# Designing a minibinder for a DUF2147 protein

A phenylalanine on one of the target's strands offers an aromatic ring to a binder, at a site that also holds valines, a tyrosine and several charged side chains. The target is a DUF2147 domain-containing protein from Aurantimonadaceae, and the binder is a helical minibinder of 91 residues. All structures and outcomes here are model predictions, untested by experiment.

Target sequence: MALCLASAGGGALAAEPIVGNWKTENGTTVAFQDCGGAFCARIQTGEFKGREIGRMSGKGNAYTGTVTDPRSNKTYEGSATIAGNALELKGCVAKVFCRSQHWTR

Starting binder: MLSRSEVIDRLWDIMFDLAEAFIKLASTSSNVEEEREEFRRIKRKHEEFVSTLKSSASSDELSEEELREFEELEREIEKLAEKFRRKLASQ

This is the structural model for those sequences.
Amino acid sequence: MALCLASAGGGALAAEPIVGNWKTENGTTVAFQDCGGAFCARIQTGEFKGREIGRMSGKGNAYTGTVTDPRSNKTYEGSATIAGNALELKGCVAKVFCRSQHWTR
Amino acid sequence: MLSRSEVIDRLWDIMFDLAEAFIKLASTSSNVEEEREEFRRIKRKHEEFVSTLKSSASSDELSEEELREFEELEREIEKLAEKFRRKLASQ
Repeated sequence: MALCLASAGGGALAAEPIVGNWKTENGTTVAFQDCGGAFCARIQTGEFKGREIGRMSGKGNAYTGTVTDPRSNKTYEGSATIAGNALELKGCVAKVFCRSQHWTR
Repeated sequence: MLSRSEVIDRLWDIMFDLAEAFIKLASTSSNVEEEREEFRRIKRKHEEFVSTLKSSASSDELSEEELREFEELEREIEKLAEKFRRKLASQ
């Protein structure tokens, strides 16, 4: 009878590591939240509060998608890699010119 | 007067435009070896200059030498982007 609970299955146990608040290099806060099967990044503090700047898919410590610079509205091929409390956010133009930021929590 | 961070953002923006121009040219031309080498050279100059600006700690304002280097680099990037754009338009 109690064996149903003993098999406490996969996705119901934890959110993916990307979810939550991250602090950017400049001290602003950006949150990743579940958004229809992806993870959307939204600025929480500062000049661009409320702006969505990323949409990522993946699991564990590796994600890919898009990143948008709120200053210029330019959109990049994006990726995010997580190591513990650090996140490297990389944006590229067709893989030939890339810029990275390092976020923490 | 532009701060260090504004200079870095300005250079990033014009390098983005140059990279887009190069990619379009490479996708429509059979031989872009010269343009690829020009792009690699300017990309290295950009990386080196940005690294220099980030390692300078004295103030948020650029020195006269840093301002001159910025202006020279900005002109080089814009000139190369124009060159690629003109070649693309001629095809």

Every mutation is in the binder. Each mutant is made from, and compared with, the current lead, which is initially the starting binder.

## 1. Ile23Gln

Q: What does Ile23Gln do in helix 1?

A: It is computed to be neutral and is not kept. Isoleucine rests against the target's Val93, Ala94 and Val96, while glutamine reaches only Ala94. The binder's Lys43 also loses its hydrogen bond to the Val96 backbone, so these contacts appear dispensable.

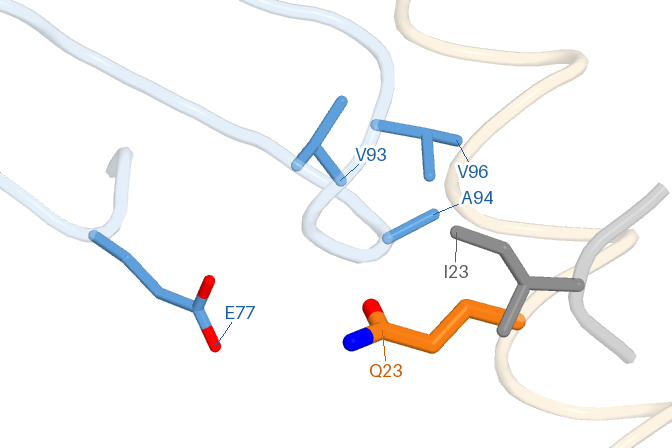
Ile23Gln near target Val93, Ala94 and Val96, with the old side chain gray, the new one orange and target residues blue. The close-ups each come from a single predicted structure, whose polar contacts are dashed; the discussion ignores those that don't recur across predictions.

## 2. Phe16Gln and Ile23Lys

Q: How does a mutant with Phe16Gln and Ile23Lys in helix 1 fare?

A: It is a poorer predicted binder and is dropped. Phe16 lay against the target's Lys74, Tyr76 and Val93, and Ile23 against the nonpolar patch around Ala94. The mutant cannot be placed reliably on the target. Losing hydrophobic surface is a plausible cause, but neither mutation can be blamed individually.

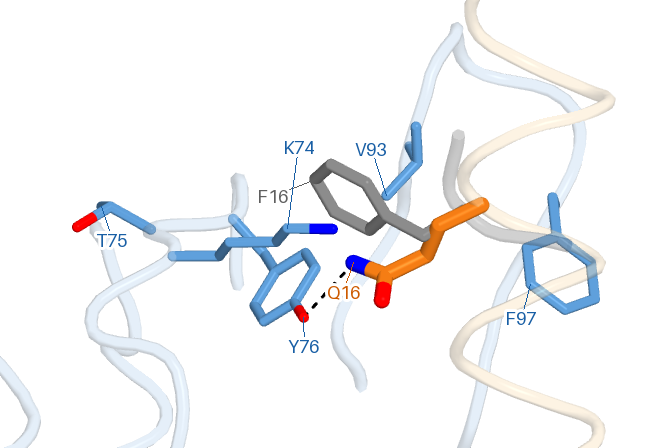
Phe16Gln near target Lys74, Tyr76, Val93 and Phe97.

## 3. Ser5Tyr and Ile23Val

Q: What follows from pairing Ser5Tyr with Ile23Val in helix 1?

A: The pair is computed to be favorable and gives a new lead. Serine had no stable contact, whereas tyrosine grazes the target's Glu25 and Asn26. Valine keeps Ala94 and Val96 but lets go of Val93, and the binder's Glu20 gains a salt bridge to target Lys74. The credit cannot be divided between the mutations.

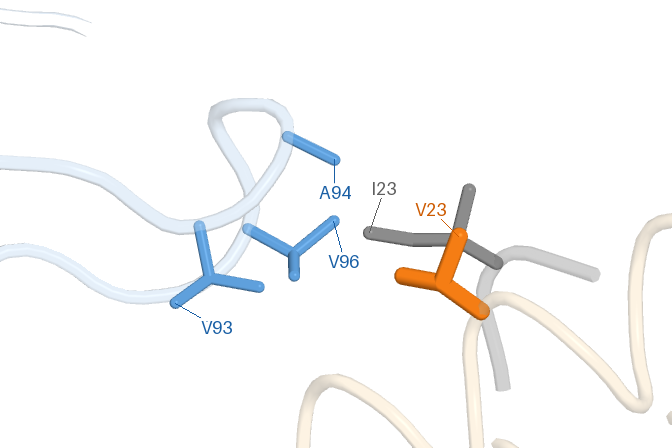
Ile23Val near target Val93, Ala94 and Val96.

## 4. Lys79Glu

Q: Does Lys79Glu in helix 3 matter?

A: Predicted binding is about the same, and the lead stands. Neither side chain holds on to the target, which probably explains why the charge reversal is tolerated.

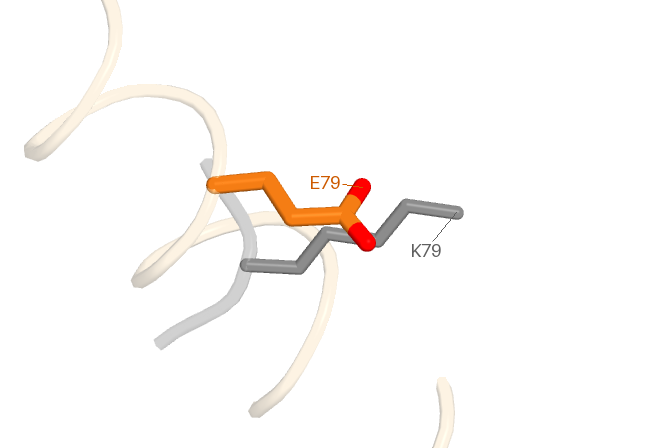
Lys79Glu, with no target residue close enough to draw.

## 5. Phe39Ala

Q: What is the effect of Phe39Ala in helix 2?

A: This mutant is a far poorer predicted binder, so Phe39 stays. The ring leaned on the target's Val96, and without it no reliable binding arrangement emerges. Alanine's methyl group probably leaves a gap, at the interface or between the binder's own helices.

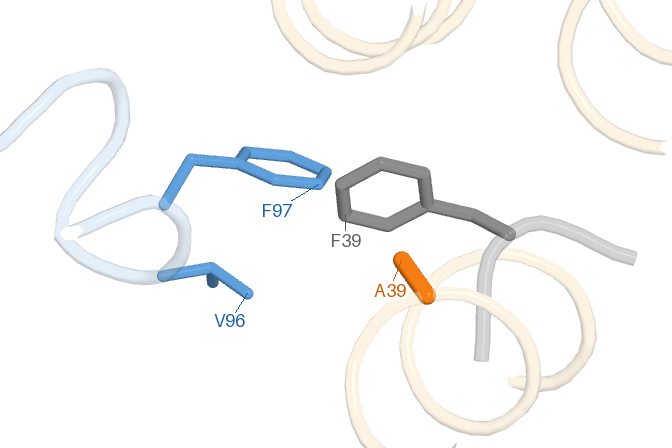
Phe39Ala near target Val96 and Phe97.

## 6. Asp13Arg

Q: How does Asp13Arg in helix 1 affect the design?

A: It is computed to be strongly favorable and is carried forward. Aspartate formed a salt bridge with the target's Arg71 but sat near the like charge of Asp69. Arginine instead pairs with Asp69 and lies against Arg71. Arginines can stack despite their shared charge, which may make this the easier arrangement.

Elsewhere, binder Ala19 gains contact with target Phe97 and binder Glu20 with target Val93, while binder His46 leaves Phe97.

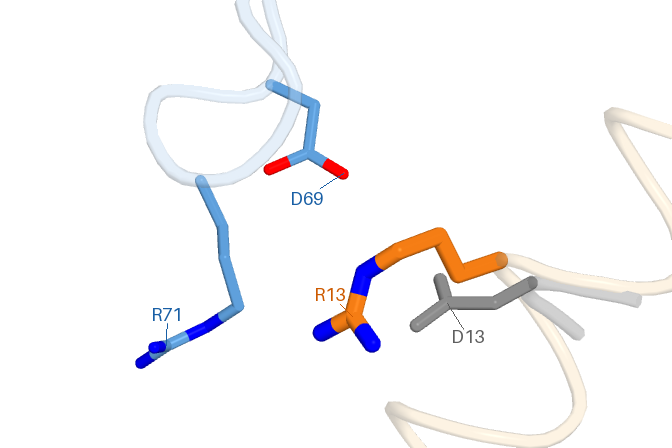
Asp13Arg near target Asp69 and Arg71.

## 7. Ala19Phe

Q: What happens with Ala19Phe in helix 1?

A: The mutation is computed to be strongly unfavorable and is discarded. Alanine fits against the target's Val93 and Phe97, but the mutant has no dependable modelled position on the target. A ring suits these neighbors chemically, so lack of room is the likely problem.

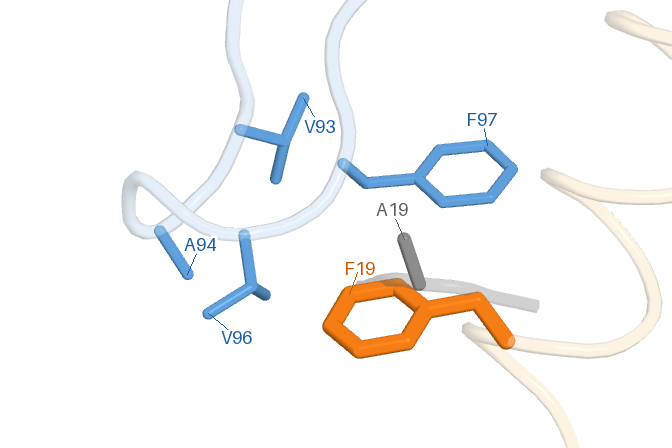
Ala19Phe near target Val93, Ala94, Val96 and Phe97.

## 8. Phe22Val and Lys43Glu

Q: What comes of Phe22Val in helix 1 with Lys43Glu in helix 2?

A: Together they are computed to be neutral, and neither is kept. Position 22 has no lasting target contact either way. Glutamate still touches the target's Phe97 but cannot donate lysine's hydrogen bond to the Val96 backbone. Binder Tyr5 also loses a hydrogen bond to target Asn26, and binder Val23 parts from Val96. As in mutant 1, the backbone bond seems optional.

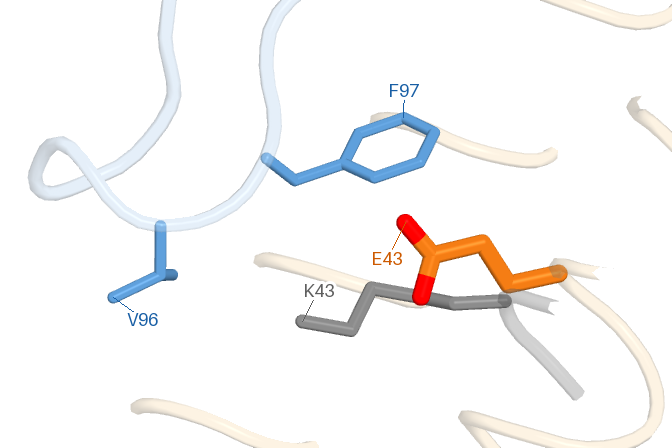
Lys43Glu near target Val96 and Phe97.

## 9. Met15Phe

Q: How does Met15Phe in helix 1 compare?

A: It yields a far better predicted binder, which becomes the lead. Methionine pressed against the target's Phe97, yet the new ring only brushes it, so the direct contact does not explain the gain.

The surroundings shift, however. Binder Phe16 gains target Gly91 and Cys98, and binder Val23 reaches Phe97. The binder's Trp12 and Phe16 leave Phe97, and its Tyr5 loses the hydrogen bond to target Asn26. The stiffer side chain may reseat helix 1 against the strands.

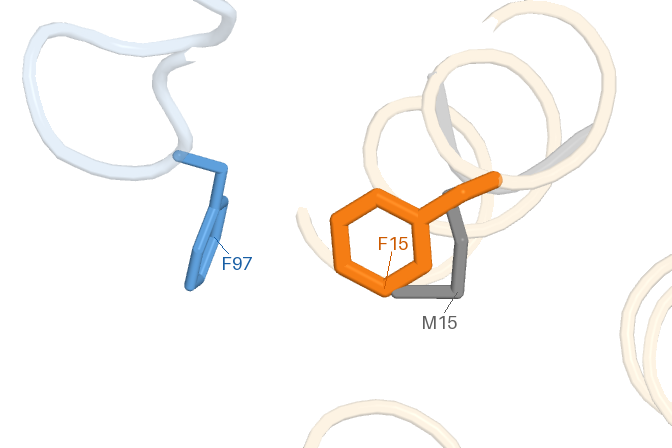
Met15Phe near target Phe97.

## 10. Leu67His

Q: What does Leu67His change in helix 3?

A: Predicted binding hardly moves, so leucine stays. Neither residue engages the target, and the added polarity appears tolerated here.

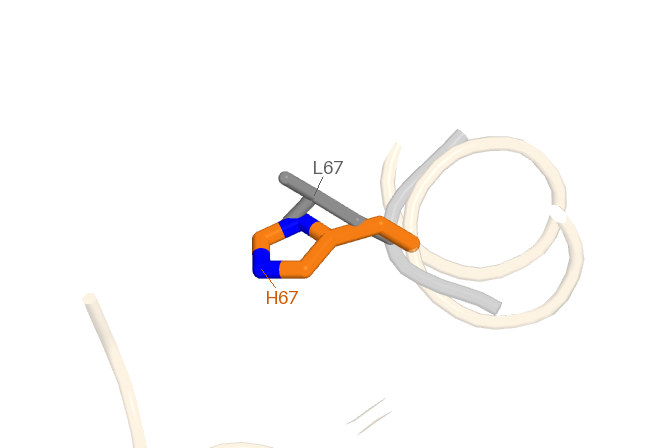
Leu67His, with no target residue close enough to draw.

## 11. Leu62Ile

Q: How does the loop mutation Leu62Ile fare?

A: It is computed to be neutral and is set aside. These similar hydrophobic side chains both lack a stable target contact.

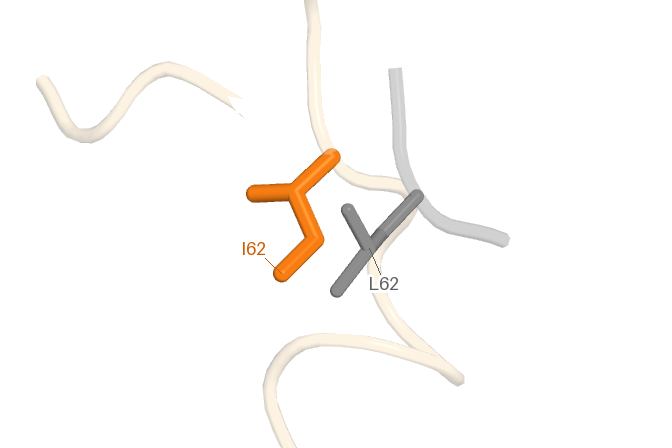
Leu62Ile, with no target residue close enough to draw.

## 12. Leu2Ile

Q: Does Leu2Ile, near the binder's N-terminus, make a difference?

A: The mutant is an equivalent predicted binder, and the lead remains. This loop position makes no persistent contact with the target before or after.

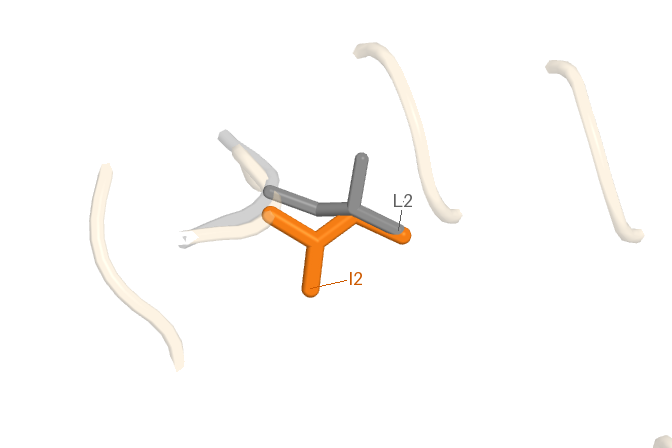
Leu2Ile, with no target residue close enough to draw.

## 13. Asp9Thr and Ala19Gln

Q: What results from Asp9Thr with Ala19Gln in helix 1?

A: A far poorer predicted binder results, and both mutations are dropped. Asp9 formed a salt bridge with the target's Arg99, and Ala19 nestled against its Val93 and Phe97. The mutant's placement is uncertain. Threonine removes the charge, while glutamine brings polar bulk to a spot where phenylalanine also fared badly. Either or both could be responsible.

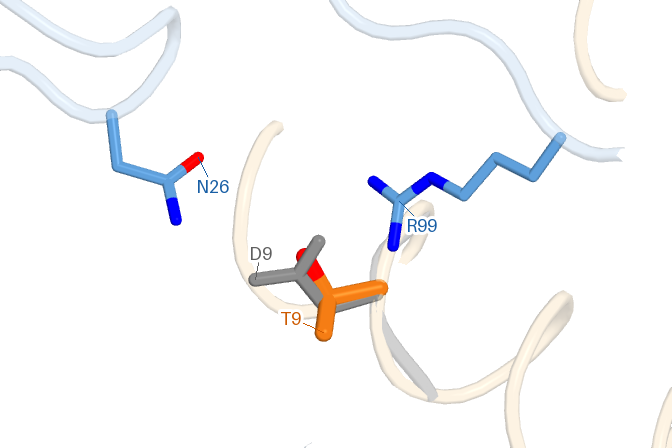
Asp9Thr near target Asn26 and Arg99, with the mutant laid onto the earlier design's pose.

## 14. Ile8Phe

Q: What is the outcome of Ile8Phe in helix 1?

A: It is computed to be highly unfavorable, so Ile8 stays. Isoleucine only skims the target's Arg99, while phenylalanine packs against it. Aromatic rings often pair well with arginine, and the contacts do not explain this loss.

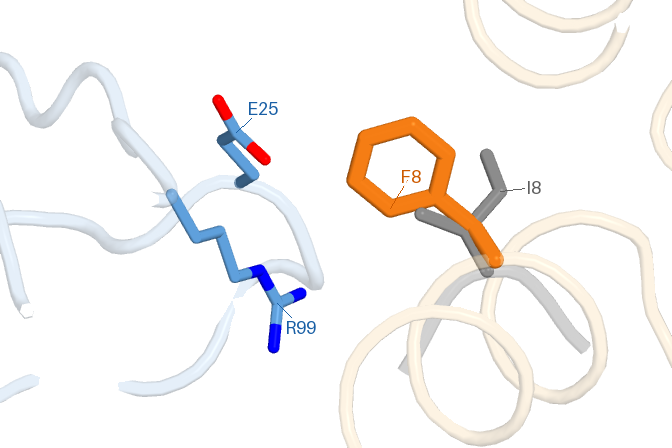
Ile8Phe near target Glu25 and Arg99.

## 15. Lys54Glu

Q: How does Lys54Glu in helix 2 compare?

A: Predicted binding is essentially unchanged, and lysine is retained. It lightly touches the target's Glu25 and Ser100, whereas glutamate makes no stable contact. Such glancing contacts seem to contribute little.

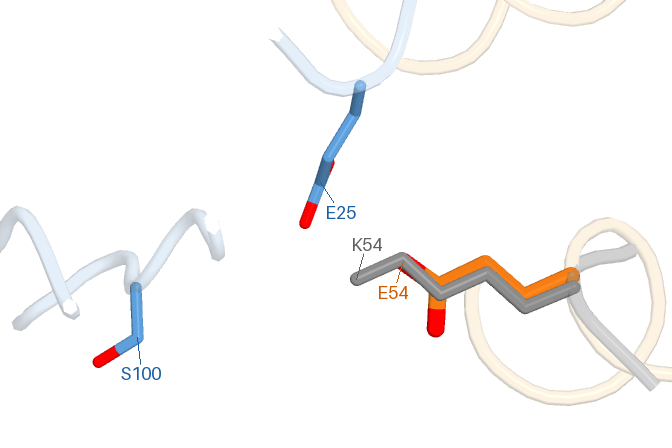
Lys54Glu near target Glu25 and Ser100.

## 16. Tyr5Trp and Phe16Tyr

Q: What do Tyr5Trp and Phe16Tyr do together in helix 1?

A: They are computed to be strongly unfavorable and are not kept. Tryptophan adds the target's Glu25 to the existing Asn26 contact. Tyrosine at 16 keeps target Tyr76 and Val93, touches Lys74 and hydrogen-bonds to the Thr75 backbone, but gives up Gly91, Cys98 and Arg99.

Binder Trp12 gains target Tyr76. The target's Phe97 gains the binder's Trp12 and Phe15 but loses its Val23 and Phe39. The hydroxyl may pull the ring out of its seat, though the two mutations are not tested separately.

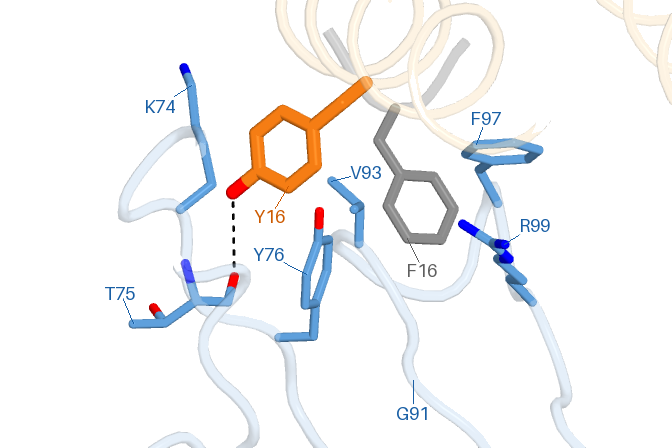
Phe16Tyr near target Lys74, Thr75, Tyr76, Gly91, Val93, Phe97 and Arg99.

## The resulting design

The best design overall is mutant 9, carrying Ser5Tyr, Asp13Arg, Met15Phe and Ile23Val. It is a far better predicted binder than the start, with a confidently modelled interface.

Final binder: MLSRYEVIDRLWRIFFDLAEAFVKLASTSSNVEEEREEFRRIKRKHEEFVSTLKSSASSDELSEEELREFEELEREIEKLAEKFRRKLASQ

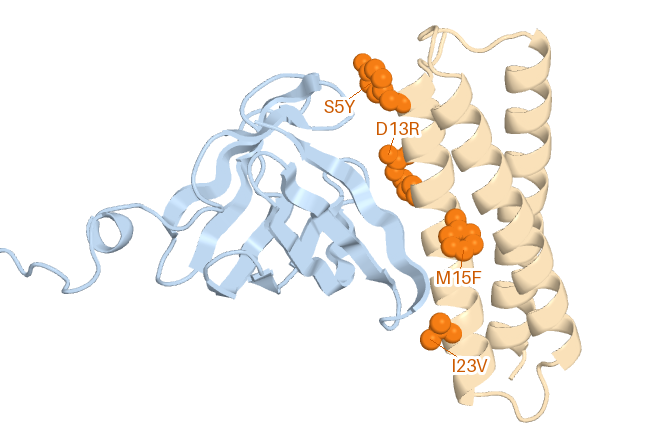
The final complex, with the target pale blue, the binder pale orange and side chains that differ from the start as orange spheres.

## What this target wants

The predictions favor a hydrophobic center on helix 1, supported by helix 2. Binder Phe16 lies against the target's Tyr76, Gly91, Val93, Cys98 and Arg99, with binder Trp12 alongside on Cys98 and Arg99. The binder's Ala19, Val23, Phe39 and Lys43 surround target Phe97. A small side chain is favored at 19 and a bulky one at 39, while 23 is more forgiving. Phenylalanine is favored over methionine at 15, apparently for indirect reasons.

Around this center, the predictions favor arginine at binder position 13, facing target Asp69. The binder's acidic Asp17 and Glu20 pair with target Lys74, and its Asp9 with target Arg99. At the edge, binder Tyr5 rests on target Asn26.

The predictions argue against phenylalanine at 8 or 19 and alanine at 39. Polar replacements at 16 and the loss of Asp9 also look risky, although they appear only in double mutants. The substitutions tried at 2, 54, 62, 67 and 79 leave predicted binding about the same.